# Side-chain replacements in a minibinder for ribosomal protein bS20

One arginine on a target helix meets a tyrosine, a valine, an asparagine and three acidic side chains of the starting binder. It belongs to a strongly basic, mostly helical surface of the small ribosomal subunit protein bS20 from Clostridia. The binder has 65 residues and lays two helices against this surface. All structures and binding outcomes here come from computation, and none has been measured.

Target sequence: MPNIKSSIKRVRSSKAKADANKSRRSELRTIVKKAIVAKEQGLPEADELARVAQAKIDRAVSDGLIAKNTAARRKSRIARVETLDA

Starting binder: MTLEEYREIREELYEILEKLEDIVYKYISDEKEANRIVDKLEDIYDDIEDAAAAILKADQRRRNQ

That arginine is the target's Arg25. The binder's helix 2 presents a row of acids to it and to target Arg29, Arg74, Arg77 and Arg80, while helix 1 follows the target from Ala18 to Glu40. Each variant is made from the best design so far, called the template, and is compared with it. Replacements are always in the binder.

## Leu17 to Met and Asp22 to Ser

These two helix 1 replacements are predicted to boost binding. Met17 rests against target Arg29 as the leucine does, while Ser22 gives up a salt bridge to target Lys22. The binder's Glu18 gains bonds to target Ser26 and Arg29, so the benefit may be indirect. Both replacements enter the template.

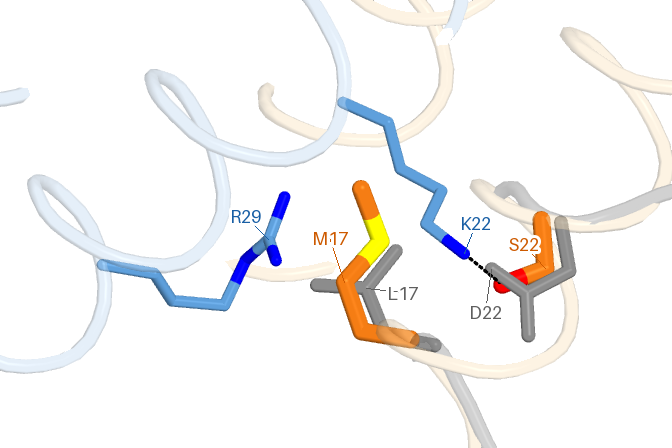
Leu17 to Met and Asp22 to Ser, with old side chains in gray, new ones in orange, and target Lys22 and Arg29 in blue. Here and below, any dashes link polar atoms that lie close in one sampled model; the discussion ignores those that don't recur across predictions.

## Glu31 to Leu, Asn35 to Leu and Asp39 to Pro

Predicted binding is far weaker with these helix 2 replacements. The leucines trade polar bonds to target Lys17, Asn21 and Arg25 for simple packing. Pro39 loses the aspartate's salt bridge to target Arg25 and its hydrogen bond to the Ala67 backbone. Proline, lacking an amide hydrogen, may also distort the helix.

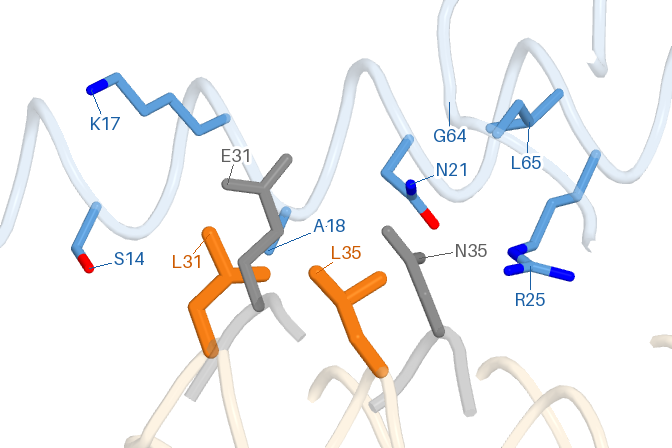
Glu31 to Leu and Asn35 to Leu near target Lys17, Ala18, Asn21 and Arg25.

## Asp50 to Glu and Gln60 to Arg

This pair leaves predicted binding essentially unchanged. Late in helix 2, Glu50 keeps the salt bridge to target Arg80 but lets go of Arg77, and Arg60 bonds to the target's Asp85 backbone as the glutamine does. Other binder acids still pair with Arg77, which may cushion the loss. Neither replacement is kept.

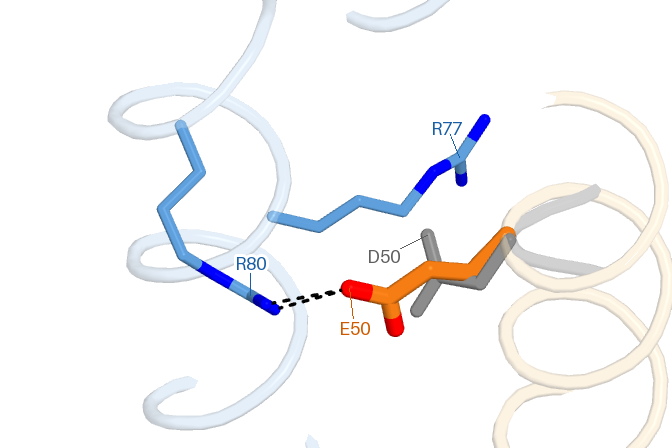
Asp50 to Glu beside target Arg77 and Arg80.

## Leu3 to Asn and Met17 to Asp

Together, these helix 1 replacements are predicted to diminish binding. Asn3 largely loses the leucine's nonpolar contact with target Leu84 and Ala86. Asp17 adds a salt bridge to target Arg29, but that arginine already has several acidic partners and may gain little from another.

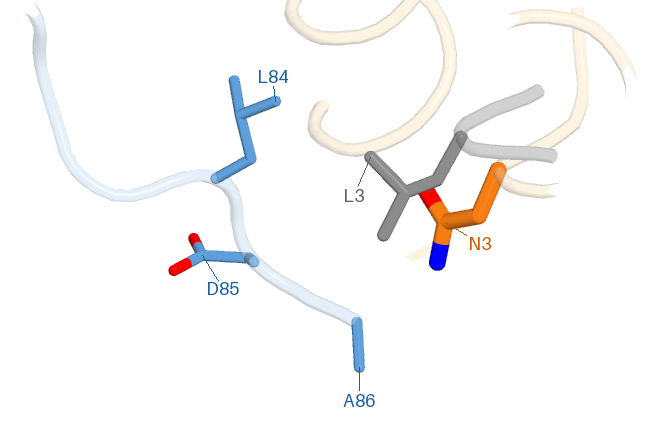
Leu3 to Asn beside target Leu84, Asp85 and Ala86.

## Glu11 to Asp, Glu42 to Gln and Asp46 to Leu

Predicted binding is greatly reduced in this variant. Asp11 preserves the salt bridge to target Lys33, so suspicion falls on helix 2. In the template, Glu42 bridges target Arg25, Arg29 and Arg74, and Asp46 bridges Arg74 and Arg77. Neutral Gln42 only grazes its arginines, and Leu46 leans on target Arg73, probably leaving the basic cluster short of counter-charge.

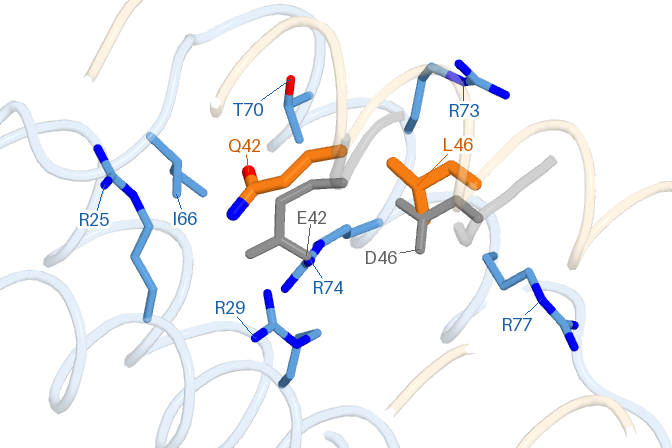
Glu42 to Gln and Asp46 to Leu among target Arg25, Arg29, Arg73, Arg74 and Arg77.

## Asp39 to His and Asp46 to Tyr

With rings in place of both aspartates, predicted binding is much weaker. His39 hydrogen-bonds to target Arg25 and Tyr46 to target Arg74, and both find packing partners, but the salt bridges at both positions disappear. Hydrogen bonds and packing seem poor substitutes for negative charge here.

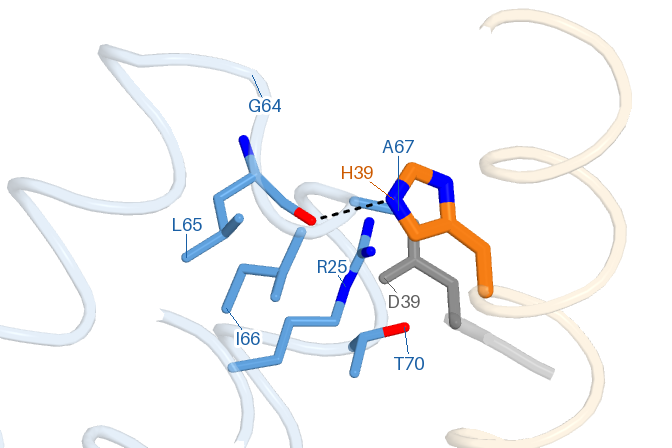
Asp39 to His with target Arg25, Leu65, Ile66 and Ala67.

## Leu3 to Tyr, Glu42 to Gln and Asp46 to Lys

This combination is predicted to diminish binding sharply. The binder cannot be placed reliably on the target, so its new contacts are unknown. A plausible cause is that two central acids vanish and a positive lysine occupies the position facing target Arg74 and Arg77.

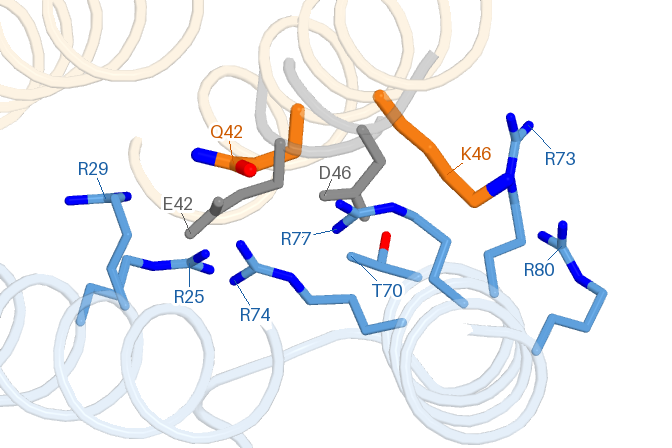
Glu42 to Gln and Asp46 to Lys, laid onto the template's pose, near target Arg25, Arg29, Arg74 and Arg77.

## Glu11 to Trp and Tyr25 to Met

Much weaker predicted binding follows these helix 1 replacements. Trp11 forfeits the salt bridge to target Lys33. The template's Tyr25 lies across target Ala18, Asn21, Lys22 and Arg25 and hydrogen-bonds to the last, whereas the slimmer methionine merely brushes Arg25. Either loss could account for the result.

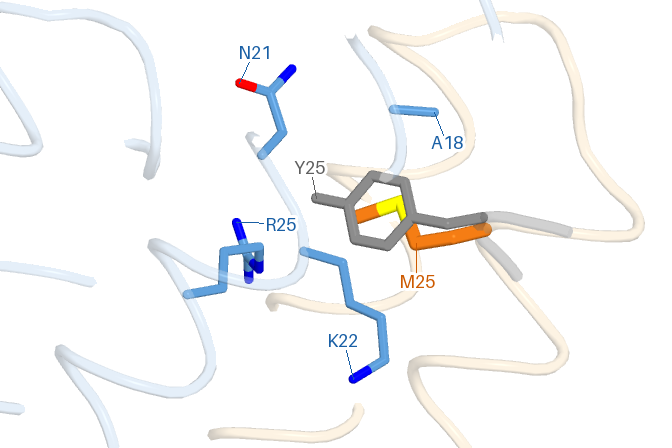
Tyr25 to Met against target Ala18, Asn21, Lys22 and Arg25.

## Arg7 to Tyr, Tyr14 to Ser and Asp46 to Glu

Predicted binding is improved with these three. In helix 1, Tyr7 hydrogen-bonds to target Glu40 where the arginine has no steady partner, while Ser14 gives up most of the tyrosine's contact with target Arg29, Thr30 and Lys33. Glu46 keeps the salt bridges to target Arg74 and Arg77 and now packs against both, plausibly thanks to its extra methylene. The credit cannot be divided, and all three join the template.

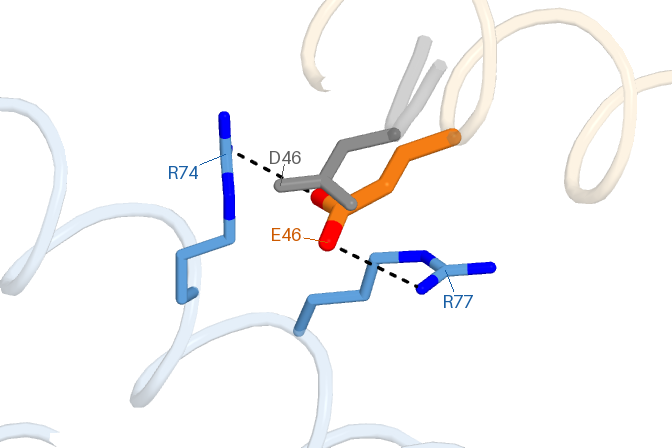
Asp46 to Glu with target Arg74 and Arg77.

## Arg10 to Phe, Asp43 to Tyr and Tyr45 to His

For this variant, predicted binding is weaker. Phe10 in helix 1 exchanges a salt bridge with target Glu40 for packing against Ile36 and Val37. In helix 2, Tyr43 swaps bridges to target Arg73 and Arg74 for hydrogen bonds and packing around Thr70, and His45 reaches target Lys33. The new contacts apparently fail to repay the lost charge pairs.

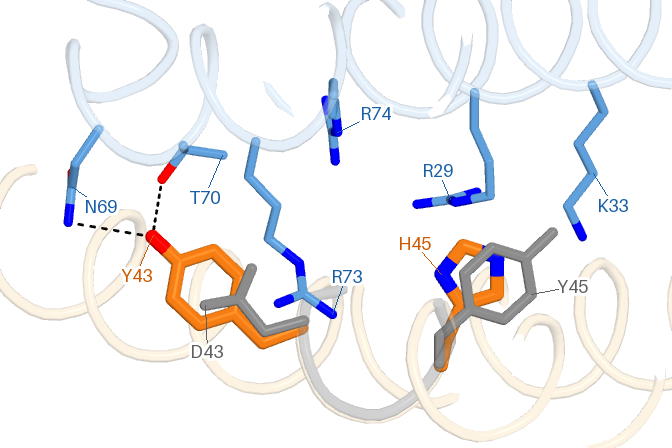
Asp43 to Tyr and Tyr45 to His near target Arg29, Lys33, Thr70, Arg73 and Arg74.

## Ser22 to Glu and Glu46 to Asp

These replacements are predicted to diminish binding greatly. Glu22 touches target Lys22, as the serine does, and Asp46 retains both salt bridges while losing its packing against target Arg74. Such modest changes do not explain so large a drop. Notably, the variant restores an acid at 22 and the shorter acid at 46, both features that earlier templates shed.

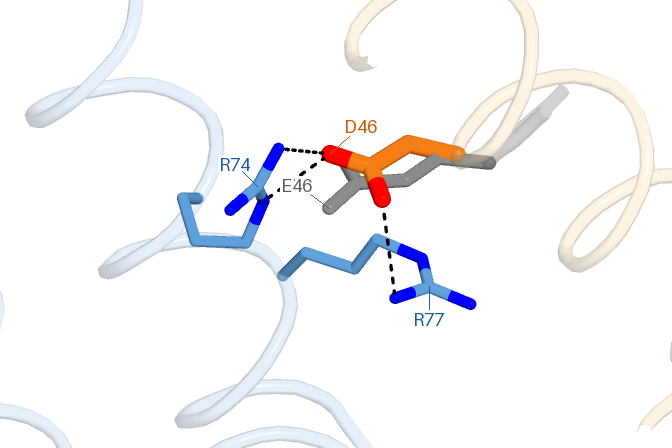
Glu46 to Asp beside target Arg74 and Arg77.

## Asp39 to Glu and Glu46 to Gln

Predicted binding is reduced by this pair. Glu39 holds the aspartate's contacts and adds a hydrogen bond to target Thr70. Gln46 still lies against target Arg74 and Arg77 but cannot form salt bridges. Because glutamine nearly matches glutamate in shape, the missing charge is the likelier cause.

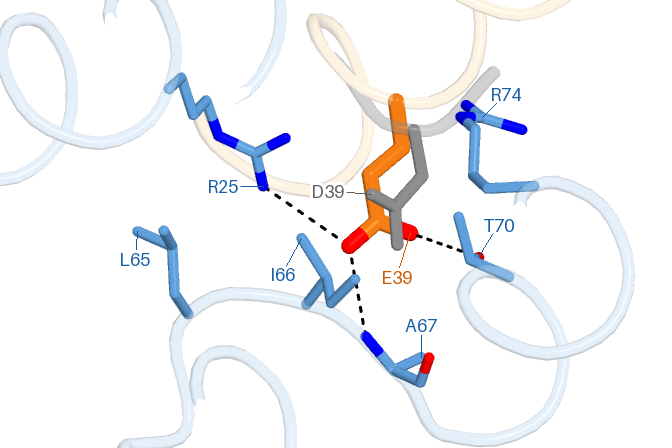
Asp39 to Glu with target Arg25, Ala67, Thr70 and Arg74.

## Asp30 to Ser and Val38 to Leu

Here predicted binding stays about the same. Position 30, in the binder's loop, has no lasting contact with the target in either form. Leu38 in helix 2 sits against target Arg25 as the valine does. The binder's Glu42 loses its bridge to Arg25 but gains packing with target Arg74, perhaps an even trade. The template stands.

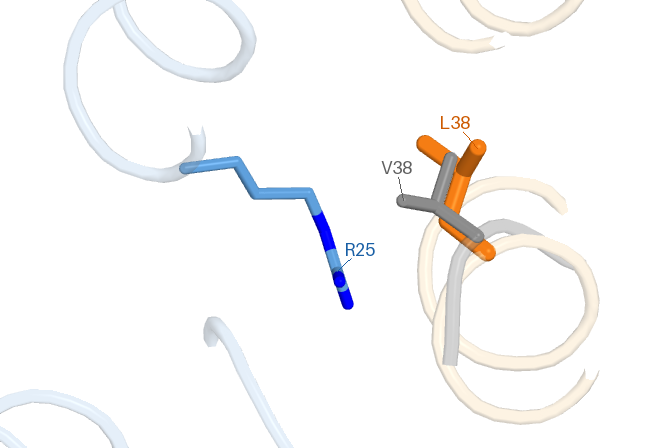
Val38 to Leu against target Arg25.

## Arg10 to Lys and Glu21 to Ala

Predicted binding is stronger with these helix 1 replacements. Lys10 maintains the salt bridge to target Glu40. Ala21 surrenders a bridge to target Arg29, while the binder's Glu42 gains packing against that arginine. Less crowding of acids around Arg29 might help, but the contacts offer no clear explanation. This variant becomes the template.

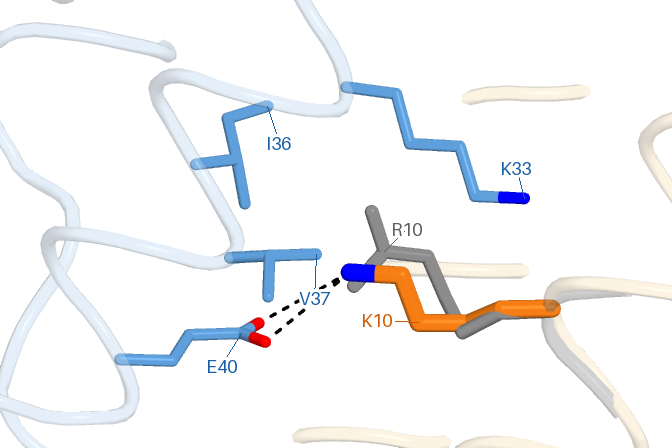
Arg10 to Lys near target Lys33, Ile36, Val37 and Glu40.

## Asn35 to Val and Glu46 to Gln

This helix 2 pair is predicted to diminish binding. Position 35 shifts its contact from target Leu65 to Arg25, and the binder's Tyr25 loses its packing against that arginine. Gln46 again touches target Arg74 and Arg77 without salt bridges. A second decline with this glutamine strengthens the inference that position 46 needs its charge.

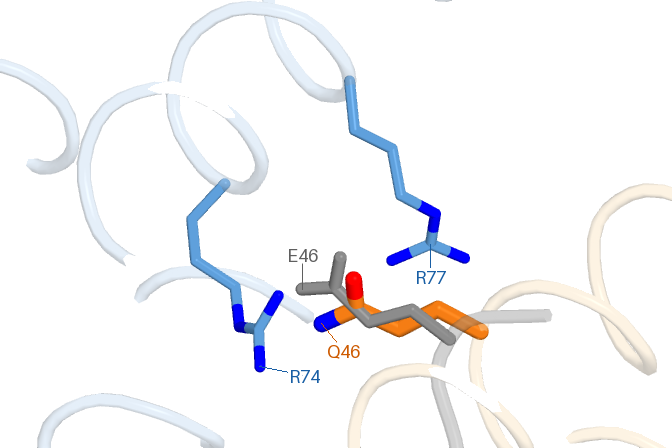
Glu46 to Gln with target Arg74 and Arg77.

## Glu49 to Asp and Leu56 to Arg

Reduced predicted binding accompanies these replacements late in helix 2. Asp49 still bridges target Arg77, and Arg56 keeps contact with target Leu84 while adding a bond to the Asp85 backbone. Nothing local explains the decline, though farther away the binder's Asp39 loses hydrogen bonds to target Ala67 and Thr70.

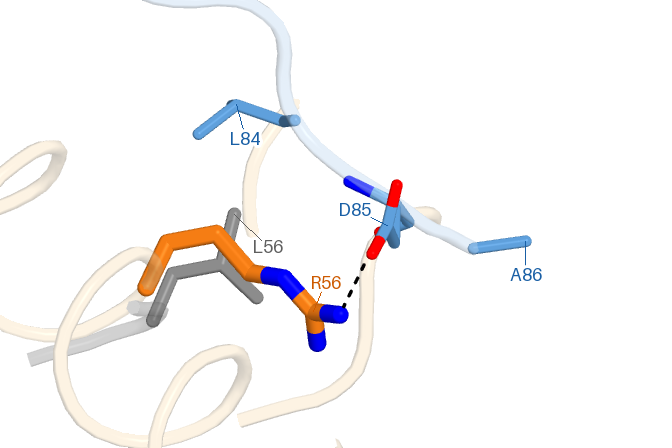
Leu56 to Arg beside target Leu84, Asp85 and Ala86.

## Val38 to Leu and Tyr45 to Ile

Predicted binding is effectively unchanged. Leu38 again takes over the valine's contact with target Arg25. Tyr45 only skims target Arg29 in this template, so probably little is lost when Ile45 makes no steady contact. Neither replacement is carried forward.

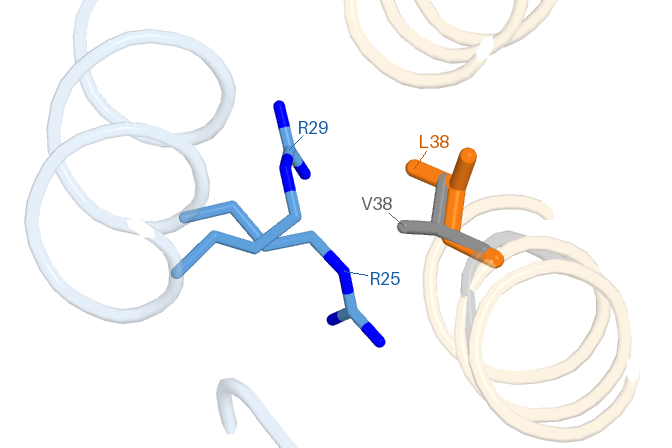
Val38 to Leu with target Arg25 and Arg29.

## Lys10 to Tyr and Val38 to Gln

With these two, predicted binding is weaker. Tyr10 lies against target Lys33, Ile36 and Val37 but offers Glu40 a hydrogen bond in place of a salt bridge, and the binder's Glu11 loses its bridge to Lys33. The Phe10 variant loses the same two bridges, suggesting that a ring suits this position poorly. Gln38 still touches target Arg25, though its polarity may share the blame.

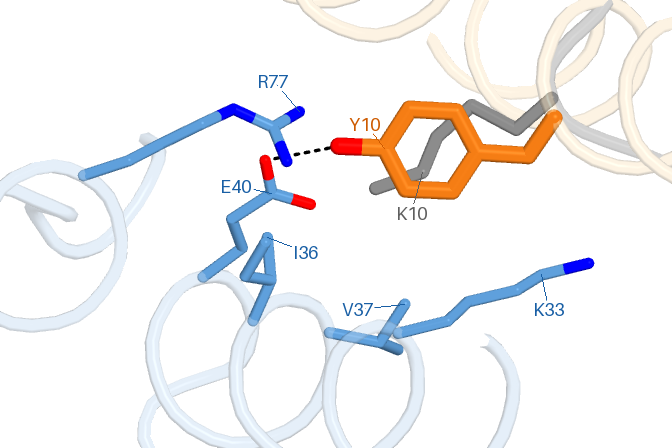
Lys10 to Tyr near target Lys33, Ile36, Val37 and Glu40.

## The final design

The best design overall is the template formed by Arg10 to Lys and Glu21 to Ala. It also carries Arg7 to Tyr, Tyr14 to Ser, Leu17 to Met, Asp22 to Ser and Asp46 to Glu. Its predicted binding is far stronger than that of the starting binder, and its interface is modelled with confidence.

Final binder: MTLEEYYEIKEELSEIMEKLASIVYKYISDEKEANRIVDKLEDIYEDIEDAAAAILKADQRRRNQ

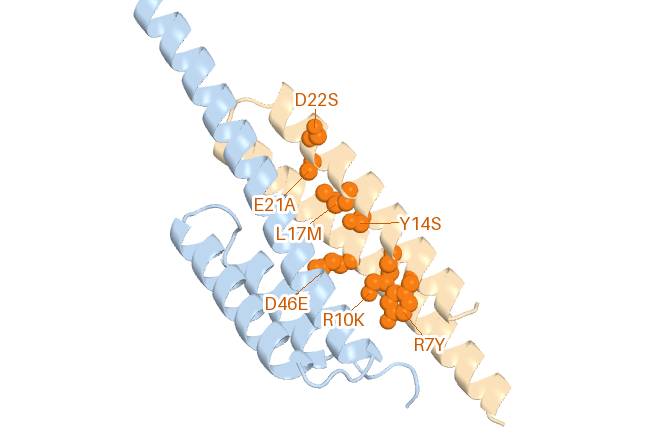
The whole final complex, with the target in pale blue, the binder in pale orange, and side chains that differ from the start as orange spheres.

## What this target wants from a binder

Every variant combines replacements, so preferences at single positions are inferences. Above all, the predictions favor acids along helix 2: Asp39 facing target Arg25 and the Ala67 backbone, Glu42 among target Arg25, Arg29 and Arg74, and position 46, preferably glutamate, against target Arg74 and Arg77. The binder's Asp43, Glu49 and Asp50 extend this row.

Around those charges, the predictions favor covering target Arg25 with a tyrosine at binder position 25 and valine or leucine at 38. On helix 1 they favor a positive residue at 10 and a tyrosine at 7 for target Glu40, an acid at 11 for target Lys33, and small neutral residues at 21 and 22. The binder's Leu56 supplies a nonpolar partner for target Leu84.

The predictions disfavor neutral or positive residues in place of the central acids, proline within helix 2, and aromatic rings that displace salt bridges, even when those rings touch more of the target.